# Mutating a minibinder against dihydrofolate reductase

The target is dihydrofolate reductase from Burkholderiales.

Target sequence: MKPHISLIVARSQNGVIGKDGKLPWHFPEDLKFFKQITIGKPIIMGRHTWESIGRPLPGRRNVVVTRQPDYKADKAEVVHSLEDAVKLFTPNDNVFIIGGANLYRQALPIVDTAWITEILQDFEGDTTFDSLDLHDWKRVWVEEHPAGESGPWAYRFQRFDRIRHSTY

Starting binder sequence: MSEFEIVQKEKEKFEKAMKKELEKLKDKNLSEEEIFDILLKNFAKMVKDAGFPDDPDERFSIFMQVSGMMNKLIKEYKEEQKKQ

Co-folded model of the target and the binder:
């Protein structure tokens, strides 16, 4: 009964709060990849993400999740829980959680596929992919990009599928 | 100046503007959500002032790269509130 639920996110290896900002502010290859993966598909986002973009992402059905009961989002659908967002869709749909951080956290238990761009940087004591439990997730695809292609760092695009531990 | 160096410079400007906004709020007892909303208002202005394309996909990409910094600044602000 539920749709296929995907999450798409970009992160650096230095997820540590400290000195911000060796990340590219404008990373055109990741944006191109994001568009390629999500175009034509429904996208689900939190209020802060919606407000940051200011209007619907084109070519995609935009759904905004907020606890504010009278919130209006011009040319987007507003719902008040992640469960209500998922109920808008059918098993034939592949829907994308696009952030922010609170929505990713709420959605992770029900996500079937995670698309993760990782920017590879030599930072002191700081390189992990530890937001996914690898007992529960299998990397099924990766595309490696060396440093110098579009900036000073290497990066990779990745797809992880959830491992289903069937009891039957 | 490379595209990367230009982007890093704009992130530094954004961070400085956010710290200025937080300083104005020093004596207020705001929730994290209230602080985030204030910083998000400044984000929209900074994107416009920096001359980034008027394109929602571009804004989404920029926001996702700086939201970690905004969360860091909020955490630092709340820690400073505890010292008082």

All structures and binding outcomes here are computed predictions, not measurements.

## 1. K11E+F36N

What does K11E+F36N do to binding?

Result: Predicted binding is impaired, so the starting design stays. Binder K11, in helix 1, rests against target W25, and binder F36, in helix 2, against target H48. With one charge reversed and one ring removed, the candidate cannot be placed reliably. Either mutation could be responsible.

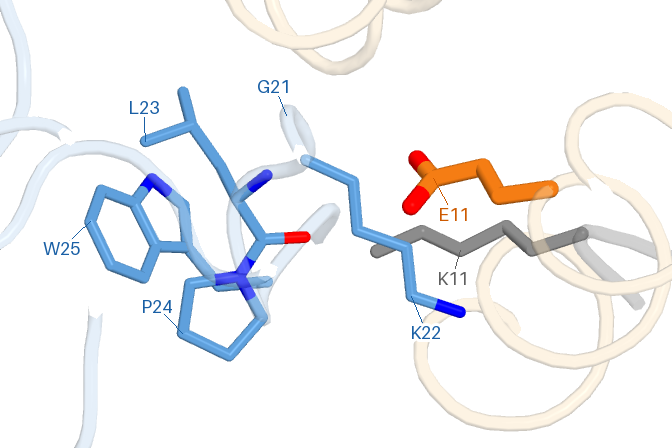
K11E beside target G21 to W25, with the old side chain gray, the new one orange and target residues blue. The close-ups each come from a single predicted structure, whose polar contacts are dashed; the text goes by what most predictions agree on, which may be fewer bonds.

## 2. F63Y

Does binding survive F63Y intact?

Result: Yes, it is predicted to improve, and the mutation is kept. In helix 3, either ring lies against target H48, T49 and S52. Tyrosine's hydroxyl may suit these polar neighbours, although it forms no evident hydrogen bond. The gain comes despite binder D37 losing its bonds to target R47 and H48.

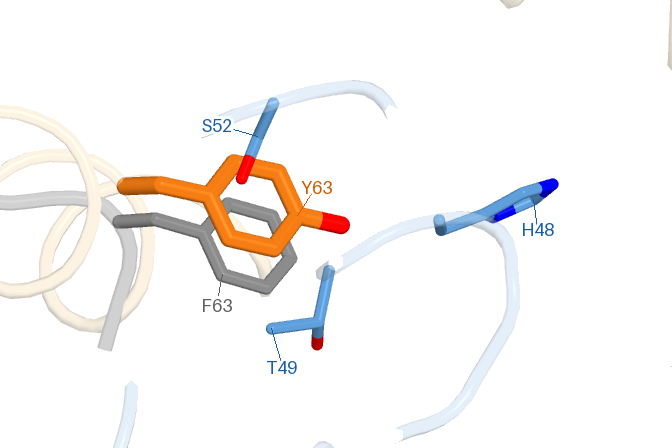
F63Y with target H48, T49 and S52.

## 3. F4V

Is F4V a gain, a loss or neutral for binding?

Result: About neutral in the prediction, and F4 stays. This helix 1 ring touches target P24 and W153, while the smaller valine makes no lasting contact. Those contacts apparently contribute little.

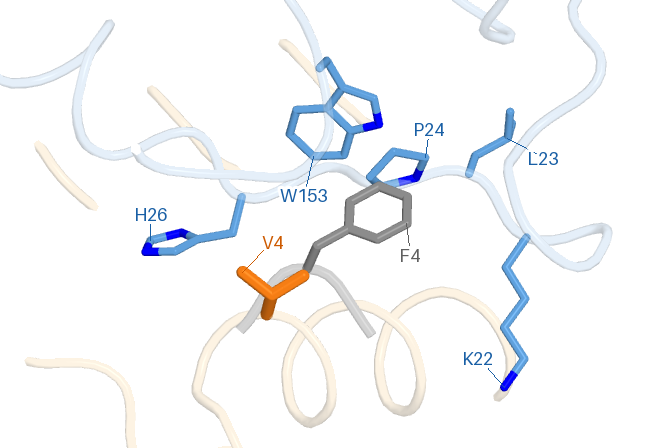
F4V near target P24, H26 and W153.

## 4. E33D

How should E33D rank against the best design so far?

Result: Above it in predicted binding, so D33 is carried forward. Both acids form a salt bridge from helix 2 to target R47. The shorter aspartate may give up less freedom in doing so, but the contacts alone do not explain the gain.

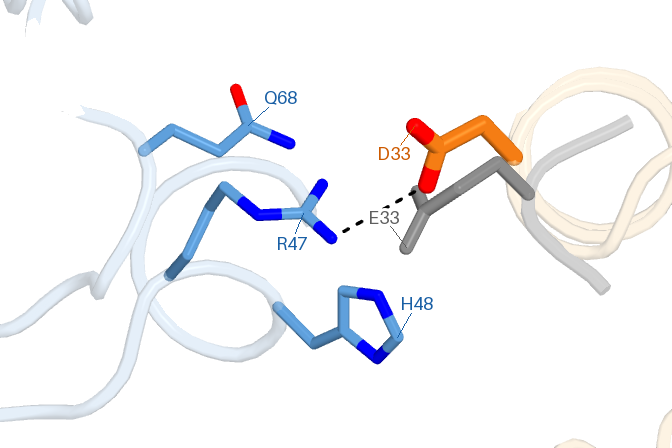
E33D with target R47, H48 and Q68.

## 5. M64R+G68F

How does binding respond to M64R+G68F?

Result: It is predicted to weaken, and both mutations are dropped. In helix 3, M64 touches target Y104, whereas arginine meets target V9 and pairs with D30. Binder G68 shares a backbone hydrogen bond with target G21, whereas phenylalanine leans on target R11. The binder shifts, suggesting that the added bulk fits poorly despite the new salt bridge.

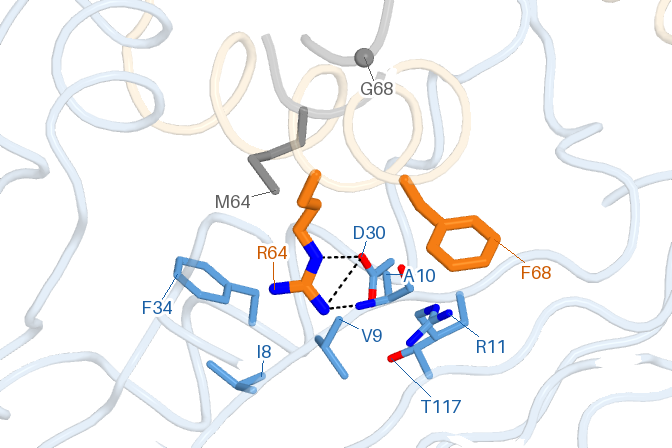
M64R+G68F with target residues including V9, R11 and D30.

## 6. D49N

Does binding hold up under D49N?

Result: No, modelled binding weakens, and the candidate is set aside. Neither residue at this helix 2 position steadily touches the target. Yet the binder moves, and its K11 loses a hydrogen bond to the backbone of target L23 while other contacts form. Any effect of removing the charge seems indirect.

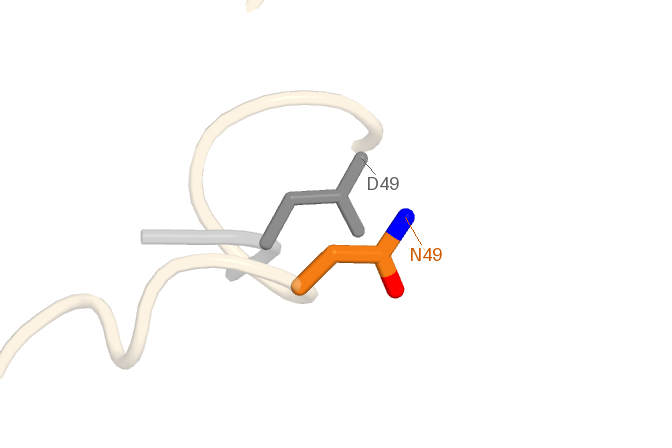
D49N, with the old binder laid onto the new pose and no target residue close enough to draw.

## 7. D33Y+F36V

Does D33Y+F36V count as a gain, a loss or neutral?

Result: A large predicted loss, so neither mutation is kept. Tyrosine lacks the charge that pairs binder D33 with target R47, and valine lacks the broad ring that binder F36 offers target H48. No dependable bound arrangement emerges, and the two effects cannot be separated.

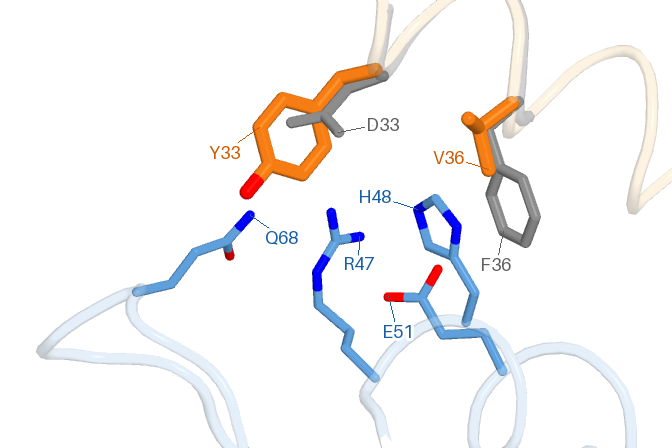
D33Y+F36V laid onto the earlier design's pose, near target R47, H48 and E51.

## 8. M69Y

Where does M69Y stand against the best design so far?

Result: Roughly level in computed binding, and M69 stays. This helix 3 methionine sits against target G21 and shares a backbone hydrogen bond with it, while tyrosine only grazes target K22. The position seems tolerant of losing those contacts.

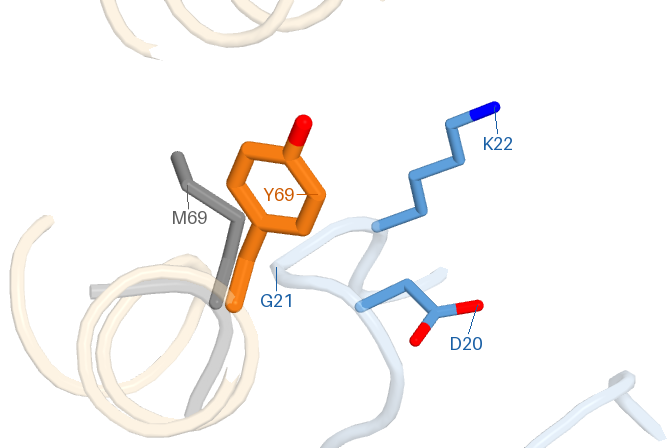
M69Y beside target D20, G21 and K22.

## 9. S67D

What is the binding outcome of S67D?

Result: Predicted binding is essentially unchanged, so S67 remains. The serine, in helix 3, brushes target G21, while aspartate hydrogen-bonds to the backbone of target A101. The binder also shifts: its F4 gains target Q121 and F123, but its K11 loses the bond to target L23. These changes may cancel.

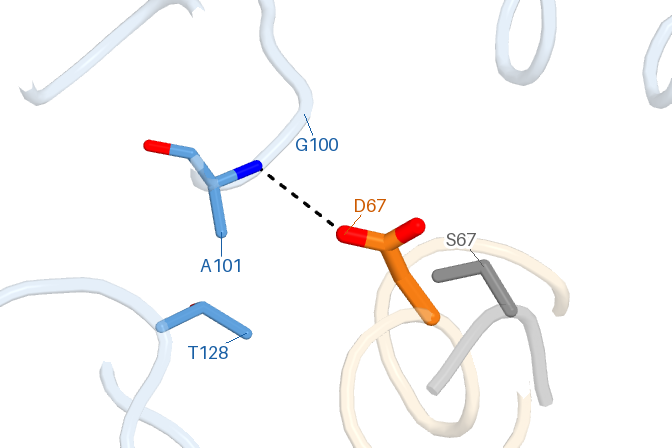
S67D with target G100, A101 and T128.

## 10. F36D+K72G

Does binding come through F36D+K72G intact?

Result: No, it is predicted to weaken greatly, and the pair is discarded. Aspartate replaces the ring against target H48 with a charge that target E51 may repel. Glycine removes binder K72's salt bridge to target D20 and may loosen helix 3. These are inferences, since the candidate's placement is uncertain.

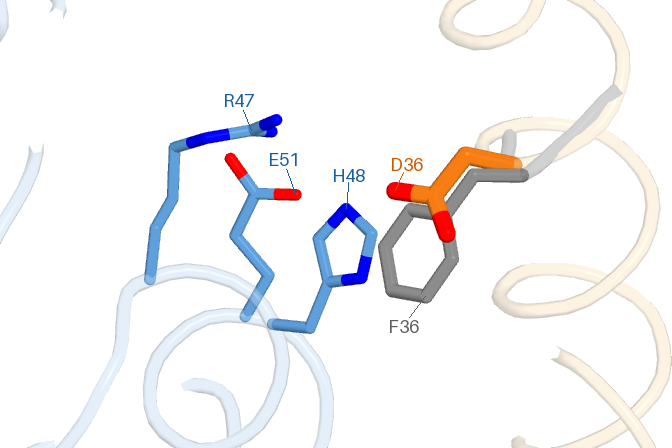
F36D laid onto the earlier design's pose, with target R47, H48 and E51.

## 11. I6R+D49N

Which label fits I6R+D49N: gain, loss or neutral?

Result: A predicted gain, and both mutations are carried forward. Neither position holds a target contact before or after, so contacts offer no explanation. Because D49N alone weakens predicted binding in the same design, I6R in helix 1 makes the difference here, though its effect without D49N is unknown.

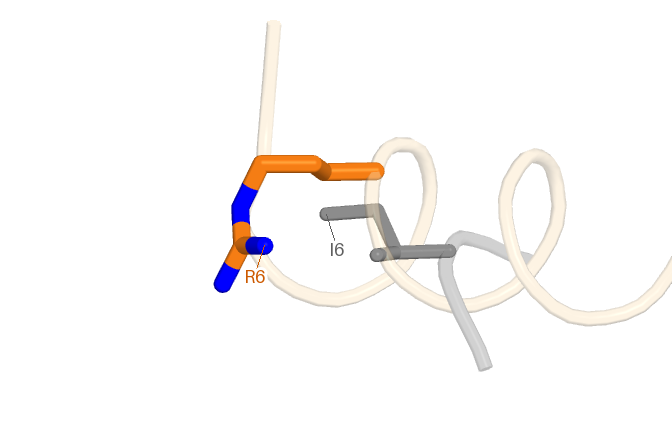
I6R, with no target residue near enough to draw.

## 12. F36S+L40S

How does F36S+L40S rank against the best design so far?

Result: Far below it in predicted binding, and neither mutation is kept. A turn apart on helix 2, F36 covers target H48 and L40 meets target E51 and S52. Two small polar serines probably strip away this packing surface, and no reliable complex is found.

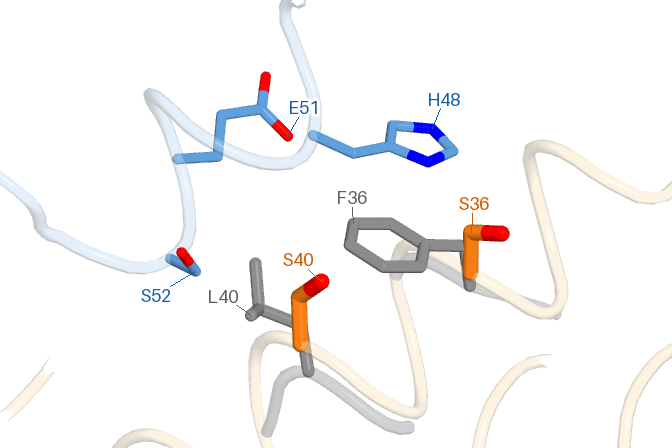
F36S+L40S laid onto the earlier design's pose, beside target H48, E51 and S52.

## 13. P53E+N71D

What happens to binding with P53E+N71D?

Result: Modelled binding improves, and both mutations are kept. Binder loop position 53 has no stable target contact either way, while position 71 in helix 3 goes from none to a glancing touch on target H48. Elsewhere, binder E3 and F4 gain contacts with target H26. These may help, but neither mutation can be credited alone.

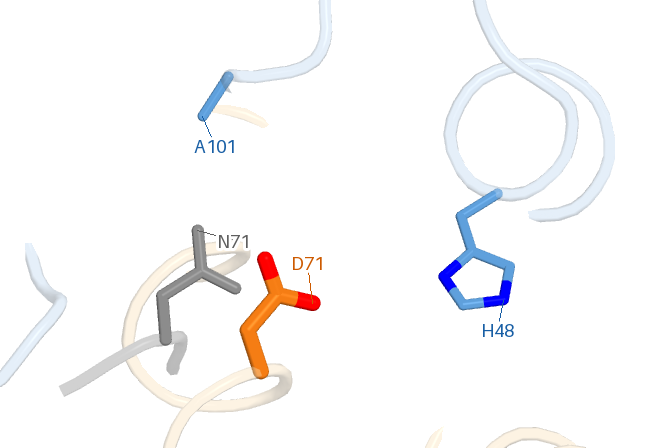
N71D with target H48 and A101.

## 14. D57G

Is binding preserved with D57G?

Result: No, it is expected to weaken sharply, so D57 stays. Early in helix 3, this aspartate forms a salt bridge with target R60 and nestles against target L31 and K35. Glycine has no side chain for either job and may destabilise the helix. The candidate has no convincing placement on the target.

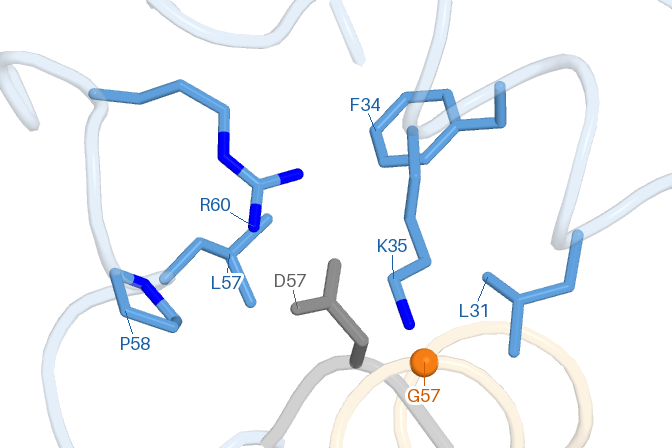
D57G laid onto the earlier design's pose, near target L31, K35 and R60.

## 15. F36L+K72M

Is F36L+K72M a gain, a loss or neutral?

Result: A large loss in predicted binding, and the pair is dropped. Leucine still meets target H48 but lacks the ring's contact with target E51. Methionine touches target D20 but cannot form lysine's salt bridge. Merely staying in contact appears insufficient at one or both positions.

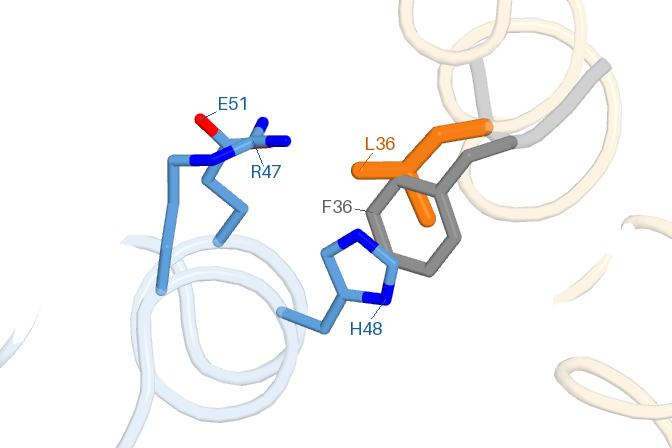
F36L with target R47, H48 and E51.

## 16. D33Q+M64F

Where should D33Q+M64F rank against the best design so far?

Result: Far below it in computed binding, so neither mutation is adopted. Glutamine reduces the salt bridge with target R47 to a hydrogen bond. Binder M64 lightly touches target L23, I98, G99 and Y104, whereas phenylalanine presses on L23 alone. The lost charge, the rigid ring or both may be responsible.

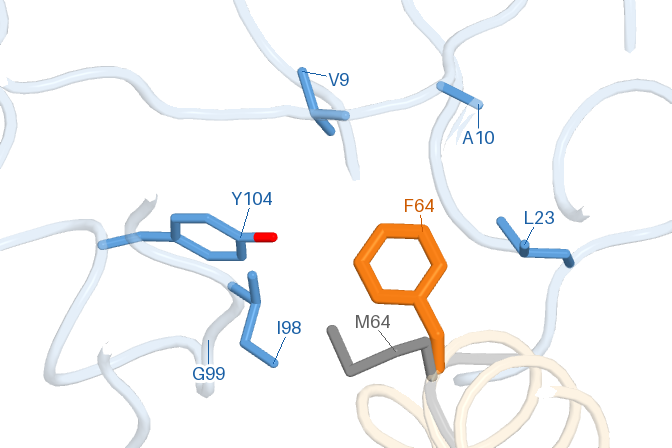
M64F among target L23, I98, G99 and Y104.

## What the target wants

Candidate 13 is the overall best. It carries I6R+E33D+D49N+P53E+F63Y+N71D and is predicted to bind far better than the starting design.

Final binder sequence: MSEFERVQKEKEKFEKAMKKELEKLKDKNLSEDEIFDILLKNFAKMVKNAGFEDDPDERFSIYMQVSGMMDKLIKEYKEEQKKQ

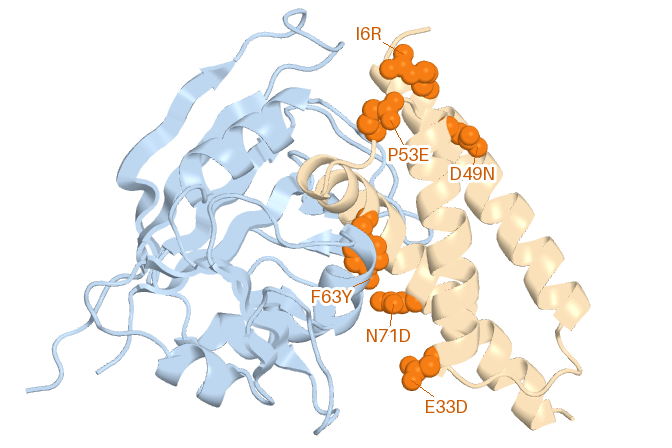
The final complex, with the target pale blue, the binder pale orange and side chains that differ from the start as orange spheres.

Among single mutations, the predictions favor aspartate over glycine at binder position 57, facing target R60, and aspartate over glutamate at 33, facing target R47. They also favor tyrosine at 63, against target H48, T49 and S52.

Paired mutations, whose evidence is less direct, favor keeping the binder's aromatic F36 and hydrophobic L40 against the target helix bearing H48, its positive K72 opposite target D20, and its K11 beside target W25. Binder F60 sits against target F34, I53 and I98, but is untested.

The predictions tolerate the mutations tried at binder positions 4, 67 and 69. They argue against removing the charges at 33, 57 and 72, shrinking F36, or adding bulk around 64 and 68, even when new contacts appear.